# Reading a nanobody interface on a GNAT acetyltransferase

The surface this nanobody covers has two neighbouring parts: an exposed β-strand with hydrophobic side chains, and a helix bearing a tyrosine and several glutamates. It belongs to a GNAT family N-acetyltransferase from Vagococcus carniphilus. All structures and outcomes here come from computational prediction, not measurement.

Target sequence: MITTLPIEEKNNFHLVVIVEGEVVGTLMLSRTNQTTMRIEQVAISKKVQGQGLGVTLIEYAEEFSSELGFQYIFLTGRESAWSFYEKLGYQGNDVVEMNGTIRIKEFNKIIRVKEMETNG

Starting nanobody: QVQLQESGGGLVQAGGSLRLSCAASGTSLSPDRAGWYRQAPGKERELVASIFREGRINYADSVKGRFTISRDNAKNTVYLQMNSLKPEDTAVYYCAVFIPVSRTVFVIELYWGQGTQVTVSS

Here is the predicted structure of the unmutated complex.
């Protein structure tokens, strides 16, 4: 009986970024299905905000997901982050929801596009 | 101790070219990703170009067709060739590398260089 899952069978992945021995950024990736990954719980230390680490963290998550064969990323963005995700190429849906008093949207991005056709 | 040393910055006229180098020293490096970022005064640091271990490359839209990132693994060095430079390219350019901790897939150490100034005069 297998007690440890291979990476391709895992459903959750945590990304931790360390600078000078200190954790400065984190997020969680959760597998929705074989083609779709969800980014959750994005956090960047205030000490390093304004240094592009948010962009870097999301880009690394995207490349990791693409390397594993995922084609799509979804996430829920609070209103304060909508512009950030839009600048990274995420598309928000038309439905605005509430999480307590905070407005949120679902966002998605295609991170890997199969070639449509190789014309000989 | 991992250290990144940028070089190749300077003053150049618009339309000119510069080549930035980022030499890594310390232990043997096998970065999962390396890249060049830039920061103009009063602005956030932004990605310019990145290159992954398997060779995939991304560029910011503002530099596509003008800048080329490359890597020489034997010299443990990442390069940024910058052609057709414009005054808006003026910034401090930073090298960055992402080193995975060998036993944890998702623990990444990020290292920055000290920065090299690029100034493009009109």
């Amino acid at each position: 009986m297998i007690t440890t899952l291979p990476i391709e069978e895992k459903n959750n992945f945590h990304l931790v970024v360390i600078v000078e021995g200190e954790v400065v950024g984190t997020l969680m990736l959760s597998r929705t299905n074989q083609t779709t990954m969800r980014i959750e719980q994005v956090a960047i230390s205030k000490k390093v905000q304004g240094q592009g680490l948010g962009v870097t963290l999301i880009e690394y998550a995207e490349e990791f997901s693409s390397e594993l064969g995922f084609q799509y990323i979804f996430l829920t963005g609070r209103e304060s982050a909508w512009s950030f995700y839009e600048k990274l190429g995420y598309q928000g849906n038309d439905v605005v929801e509430m999480n307590g008093t905070i407005r949120i949207k679902e966002f998605n991005k295609i991170i890997r596009v199969k070639e449509m056709e190789t014309n000989g | 101790q991992v250290q990144l040393q940028e070089s190749g910055g300077g003053l150049v006229q618009a339309g000119g070219s510069l080549r930035l180098s980022c030499a890594a020293s310390g232990t043997s490096l096998s970065p999962d990703r390396a890249g060049w970022y830039r920061q103009a005064p009063g602005k956030e640091r932004e990605l310019v170009a990145s290159i992954f271990r398997e060779g995939r490359i991304n560029y910011a839209d503002s530099v596509k067709g003008r800048f080329t990132i490359s890597r020489d693994n034997a010299k443990n060095t990442v390069y940024l060739q910058m052609n057709s430079l414009k005054p808006e390219d003026t910034a401090v350019y930073y090298c960055a590398v992402f080193i995975p901790v060998s036993r944890t897939v998702f623990v990444i150490e990020l290292y920055w260089g000290q920065g090299t100034q690029v100034t493009v005069s009109s």

Numbering runs sequentially along each chain, without an antibody scheme. Substitutions are always in the binder.

## The CDR3 strand and the CDR1 contacts

Trial 1 changes F to L at position 106 and I to L at position 108, where CDR3 pairs backbones with target V16 and I18. F106 packs against target F13, L15 and F64, and I108 against target Y60. Predicted binding is much stronger, and this becomes the best design so far.

The backbone pairing survives. L106 leaves target F13 but keeps L15 and F64, while L108 touches both L15 and Y60. Binder F52 and R53 also reach target Y60. The leucines may let the nanobody seat more snugly, though their contributions cannot be separated.

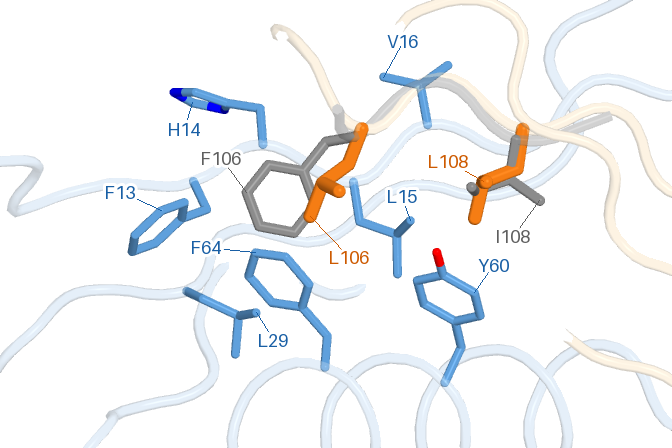
F to L at 106 and I to L at 108 near target L15, Y60 and F64, with old side chains gray, new ones orange and target residues blue. Throughout, dashed lines are the polar contacts of just the one model drawn; the discussion ignores those that don't recur across predictions.

Trial 2 changes D to S at position 32 in CDR1, where the aspartate packs against target Y60 and hydrogen-bonds to it. This is predicted to be harmful, so aspartate stays. Serine finds no lasting partner, and binder F52 and R53 lose Y60 too. Serine is probably too short to hold the tyrosine.

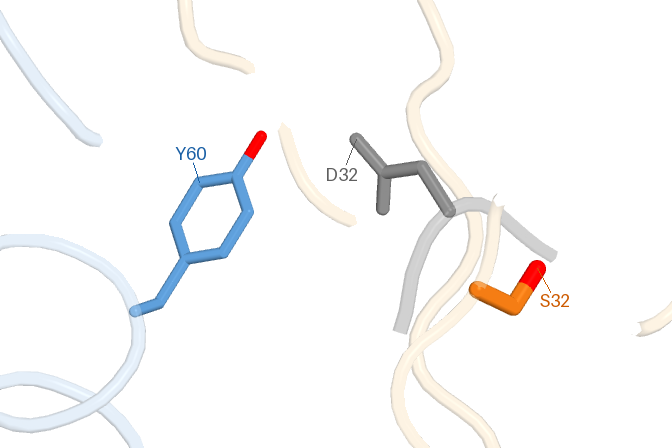
D to S at 32, beside target Y60.

Trial 3 combines R to H at position 33 with L to T at position 110. R33 forms salt bridges with target E59 and E63. CDR3's L110 lies against target V17 and V19 and pairs backbones with I18. Predicted binding is far weaker, and the pair is dropped.

The nanobody shifts. H33 touches target T56 and Y60 without salt bridges, while T110 adds a hydrogen bond to the target backbone but loses V17. Lost charge pairing, lost hydrophobic cover or both could be responsible.

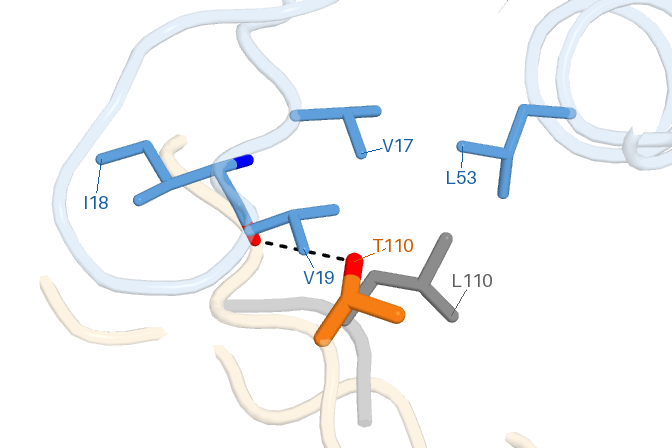
L to T at 110, with target V17, I18, V19 and L53.

Trial 4 changes T to L at position 104, a CDR3 residue with a backbone hydrogen bond to target K10. The substitution is predicted to be very harmful and is discarded. Leucine only grazes K10, and binder R53 loses its bond to target Y60. A larger side chain may disturb the loop here, though the contacts hardly explain so large an effect.

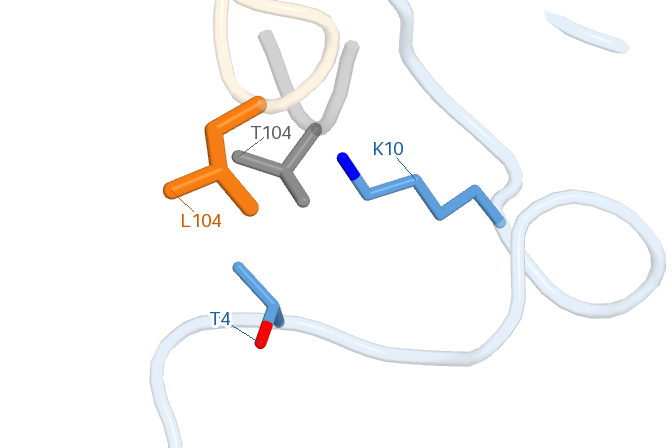
T to L at 104, near target T4 and K10.

Trial 5 changes F to Y at position 98, L to P at position 108 and L to T at position 110. F98 rests on target V17, T56 and Y60, while both leucines pair with the target strand and cover its hydrophobic side chains. Predicted binding is much weaker, with no reliable placement of the nanobody, so none is kept. Proline is a natural suspect because it lacks the backbone NH used in strand pairing, but the other two also add polarity to a greasy patch.

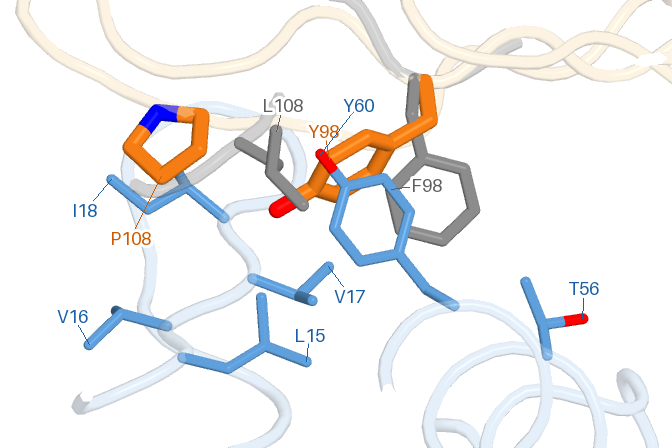
L to P at 108 and F to Y at 98, laid onto the earlier pose, with target V16, V17, I18 and Y60.

Trial 6 tries L to F at position 108 and L to V at position 110. The first leucine touches target L15 and Y60, the second V17 and V19. The pair is predicted to be very harmful and is set aside. No convincing complex emerges. Since both replacements are hydrophobic, shape probably matters: phenylalanine may crowd its site, or valine may fall short.

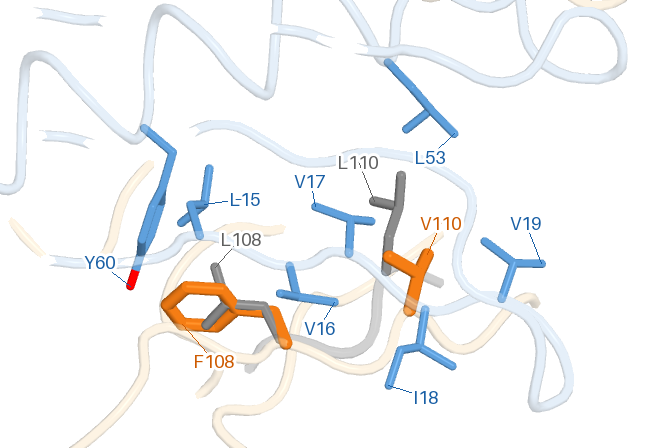
L to F at 108 and L to V at 110, along target L15 through V19 and Y60.

## CDR2 and the acidic helix

Trial 7 changes R to D at position 33, E to D at position 54 and R to S at position 56. R33 pairs with target E59 and E63. In CDR2, E54 sits near the like-charged target E67, and R56 hydrogen-bonds to target S66. Predicted binding is far weaker, and all three are dropped. The model cannot settle on a pose. Removing two positive charges and adding a negative one plausibly sets up repulsion from the helix.

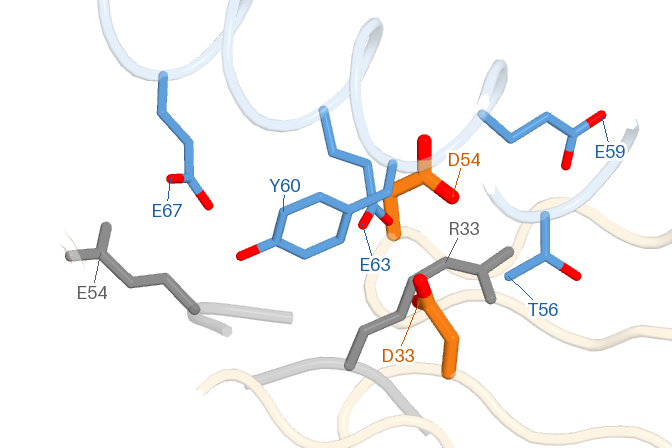
R to D at 33 and E to D at 54, facing target E59, E63 and E67.

Trial 8 changes R to F at position 53, where arginine hydrogen-bonds to target Y60 and forms a salt bridge with E67. Predicted binding is weaker, so arginine remains. The ring makes no consistent contact, although binder R56 takes up E67. This spot seems to suit a flexible, charged side chain better than an aromatic one.

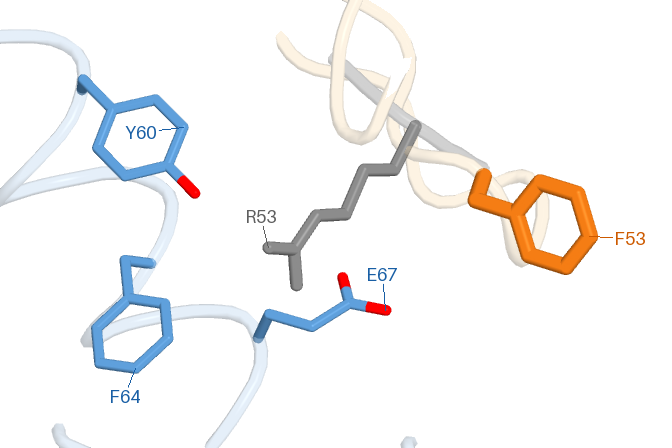
R to F at 53, near target Y60, F64 and E67.

Trial 9 brings together F to V at position 52, N to Y at position 58 and R to F at position 103. F52 spreads over target Y60, E63, F64 and E67, N58 hydrogen-bonds to target E63, and R103 has no regular partner. The set is predicted to be very harmful and is not kept. The nanobody's placement becomes uncertain. Losing the broad ring at 52 is a plausible cause, but it is not tested alone.

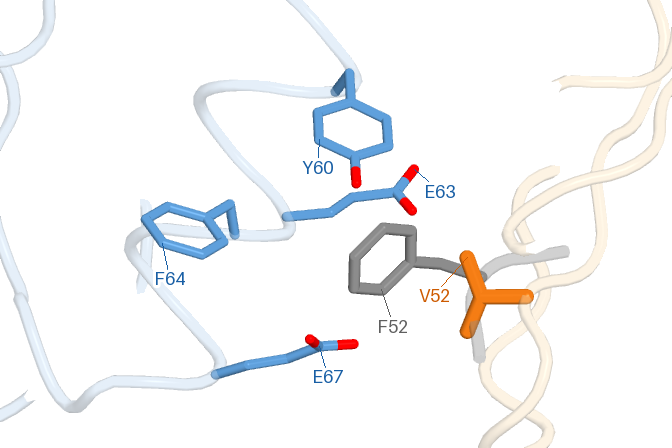
F to V at 52, with target Y60, E63, F64 and E67.

Trial 10 changes E to S at position 54, the glutamate lying near target E67. This is predicted to be helpful, and the variant becomes the best design so far.

S54 hydrogen-bonds to target E63. Binder S50 and N58 gain bonds to target E59, and framework L47 meets target V55. Serine likely relieves a repulsion that aspartate in trial 7 would have preserved. Binder R53 loses its bonds to target Y60 and E67, so those particular contacts appear dispensable.

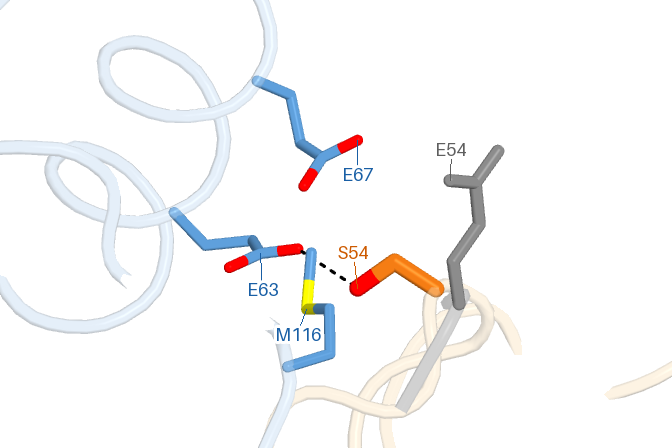
E to S at 54, near target E63, E67 and M116.

## The rim and the helix contacts

Trial 11 changes L to Q at position 29, V to L at position 105 and E to D at position 109. L29 has no stable contact, V105 brushes target H14, and E109 brushes target I18. Predicted binding is stronger, and all three enter the best design so far. Q29 remains free, L105 lightly touches target K10 and H14, and D109 still skims I18. These small differences do not explain the gain.

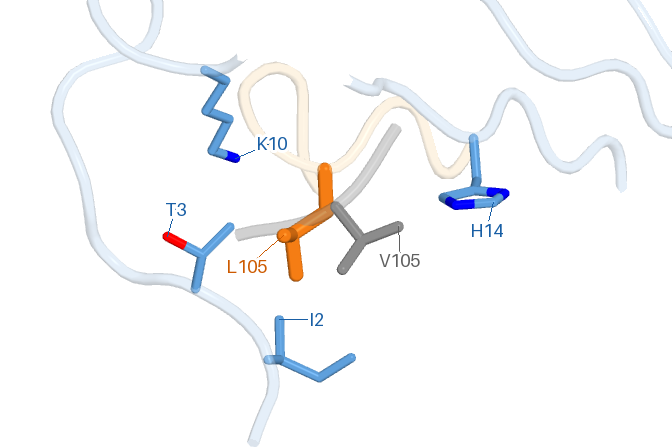
V to L at 105, near target K10 and H14.

Trial 12 changes D to E at position 32, R to H at position 33 and N to I at position 58. D32 hydrogen-bonds to target Y60, while R33 holds target E59 through a salt bridge and N58 through a hydrogen bond. The combination is predicted to be very harmful and is discarded.

E32, H33 and I58 still touch target Y60, T56 and E59 respectively, but all three polar links vanish, as does binder S50's bond to E59. Packing alone seems a poor replacement, particularly around a carboxylate.

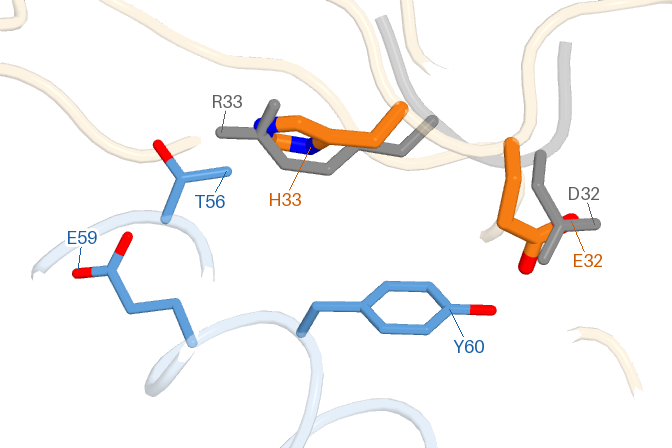
R to H at 33 and D to E at 32, with target T56, E59 and Y60.

## The outer positions of CDR3

Trial 13 changes V to A at position 101, T to G at position 104 and V to I at position 107. V101 has no steady partner, T104 now only skims target I7 and K10, and V107 skims target V16 and I18. The set is predicted to be harmless but brings no gain, so it is not adopted.

I107 packs against I18, while A101 and G104 make no lasting contact. Glycine being tolerated in this company suggests that leucine's problem in trial 4 is its bulk.

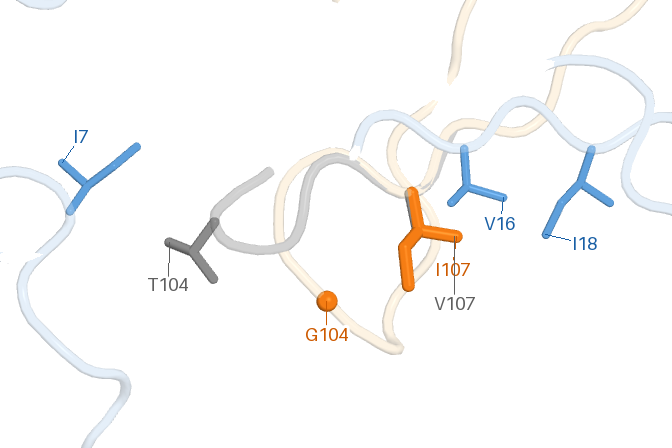
V to I at 107 and T to G at 104, with target I7, V16 and I18.

Trial 14 changes P to F at position 100, where proline makes no persistent contact. Predicted binding is about the same, and proline stays. The ring just reaches target Y60. Binder V107 packs more closely on the strand while L108 loses target L15, perhaps an even trade.

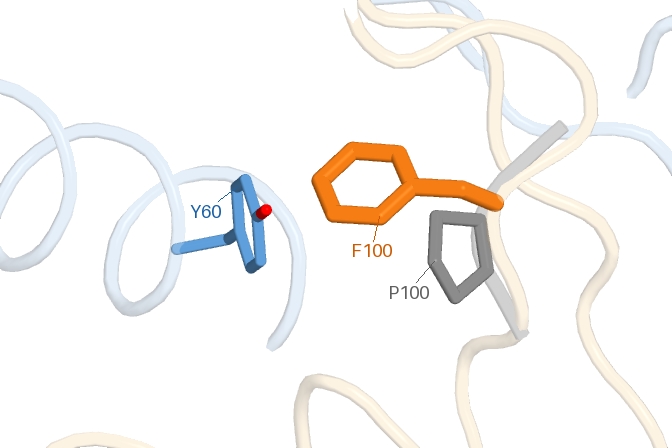
P to F at 100, beside target Y60.

Trial 15 pairs P to F at position 100, the non-contacting proline, with V to I at position 107, which brushes target V16 and I18. Predicted binding is again essentially unchanged, and neither is kept. I107 packs on both residues and F100 grazes target Y60, but binder L108 loses target L15 and R56 loses target S66. Gains and losses may cancel.

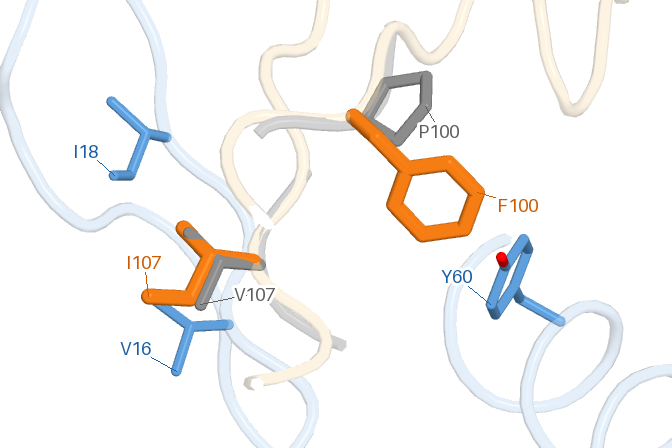
V to I at 107 and P to F at 100, with target V16, I18 and Y60.

Trial 16 isolates V to I at position 107, with its light contact to target V16 and I18. This is predicted to be harmless, without benefit, so valine stays. Isoleucine touches the same pair just as lightly, suggesting that the extra carbon has little to fill.

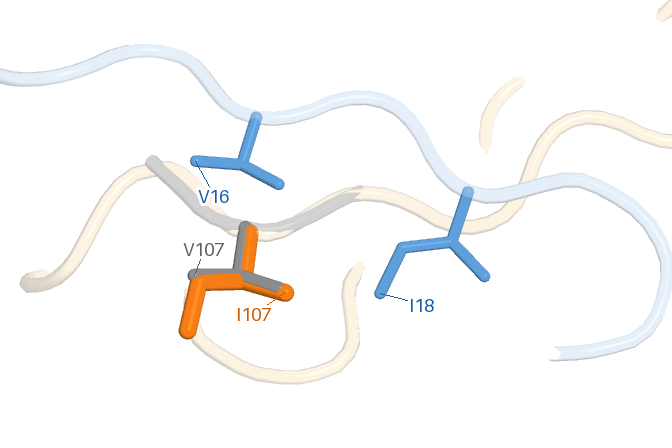
V to I at 107, next to target V16 and I18.

## What this surface wants

The best design overall comes from trial 11. It carries Q29, S54, L105, L106, L108 and D109, and its predicted binding is much stronger than the starting nanobody's, with a confidently modelled interface.

Final nanobody: QVQLQESGGGLVQAGGSLRLSCAASGTSQSPDRAGWYRQAPGKERELVASIFRSGRINYADSVKGRFTISRDNAKNTVYLQMNSLKPEDTAVYYCAVFIPVSRTLLVLDLYWGQGTQVTVSS

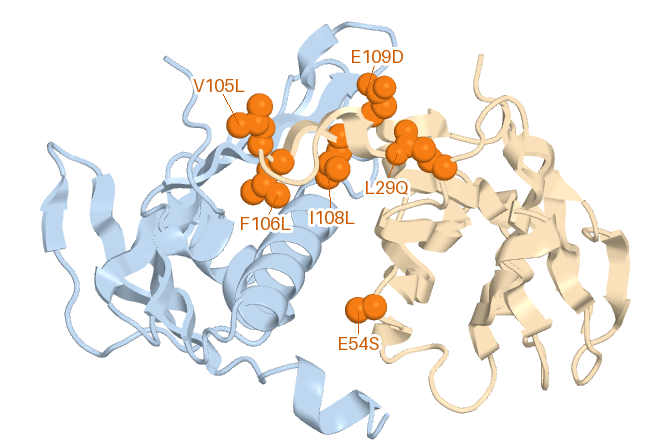
The final complex, with the target pale blue, the binder pale orange and side chains that differ from the start as orange spheres.

The predictions favor a CDR3 that pairs backbones with target V16 and I18, with leucines at 106, 108 and 110 covering target L15, V17, V19, Y60 and F64. Binder F98 and F52 add aromatic packing around target Y60, which also takes a hydrogen bond from binder D32.

Against target E59 and E63, they favor positive or neutral polar partners: binder R33, S50, S54, R56 and N58. Binder positions 100 and 107 tolerate the larger residues tried but gain nothing.

The predictions argue against serine at 32, phenylalanine at 53, glutamate at 54 and leucine at 104. With less certainty, since the evidence comes from combined substitutions, they also favor avoiding the loss of R33 or F52, proline or a ring at 108, and smaller residues at 110.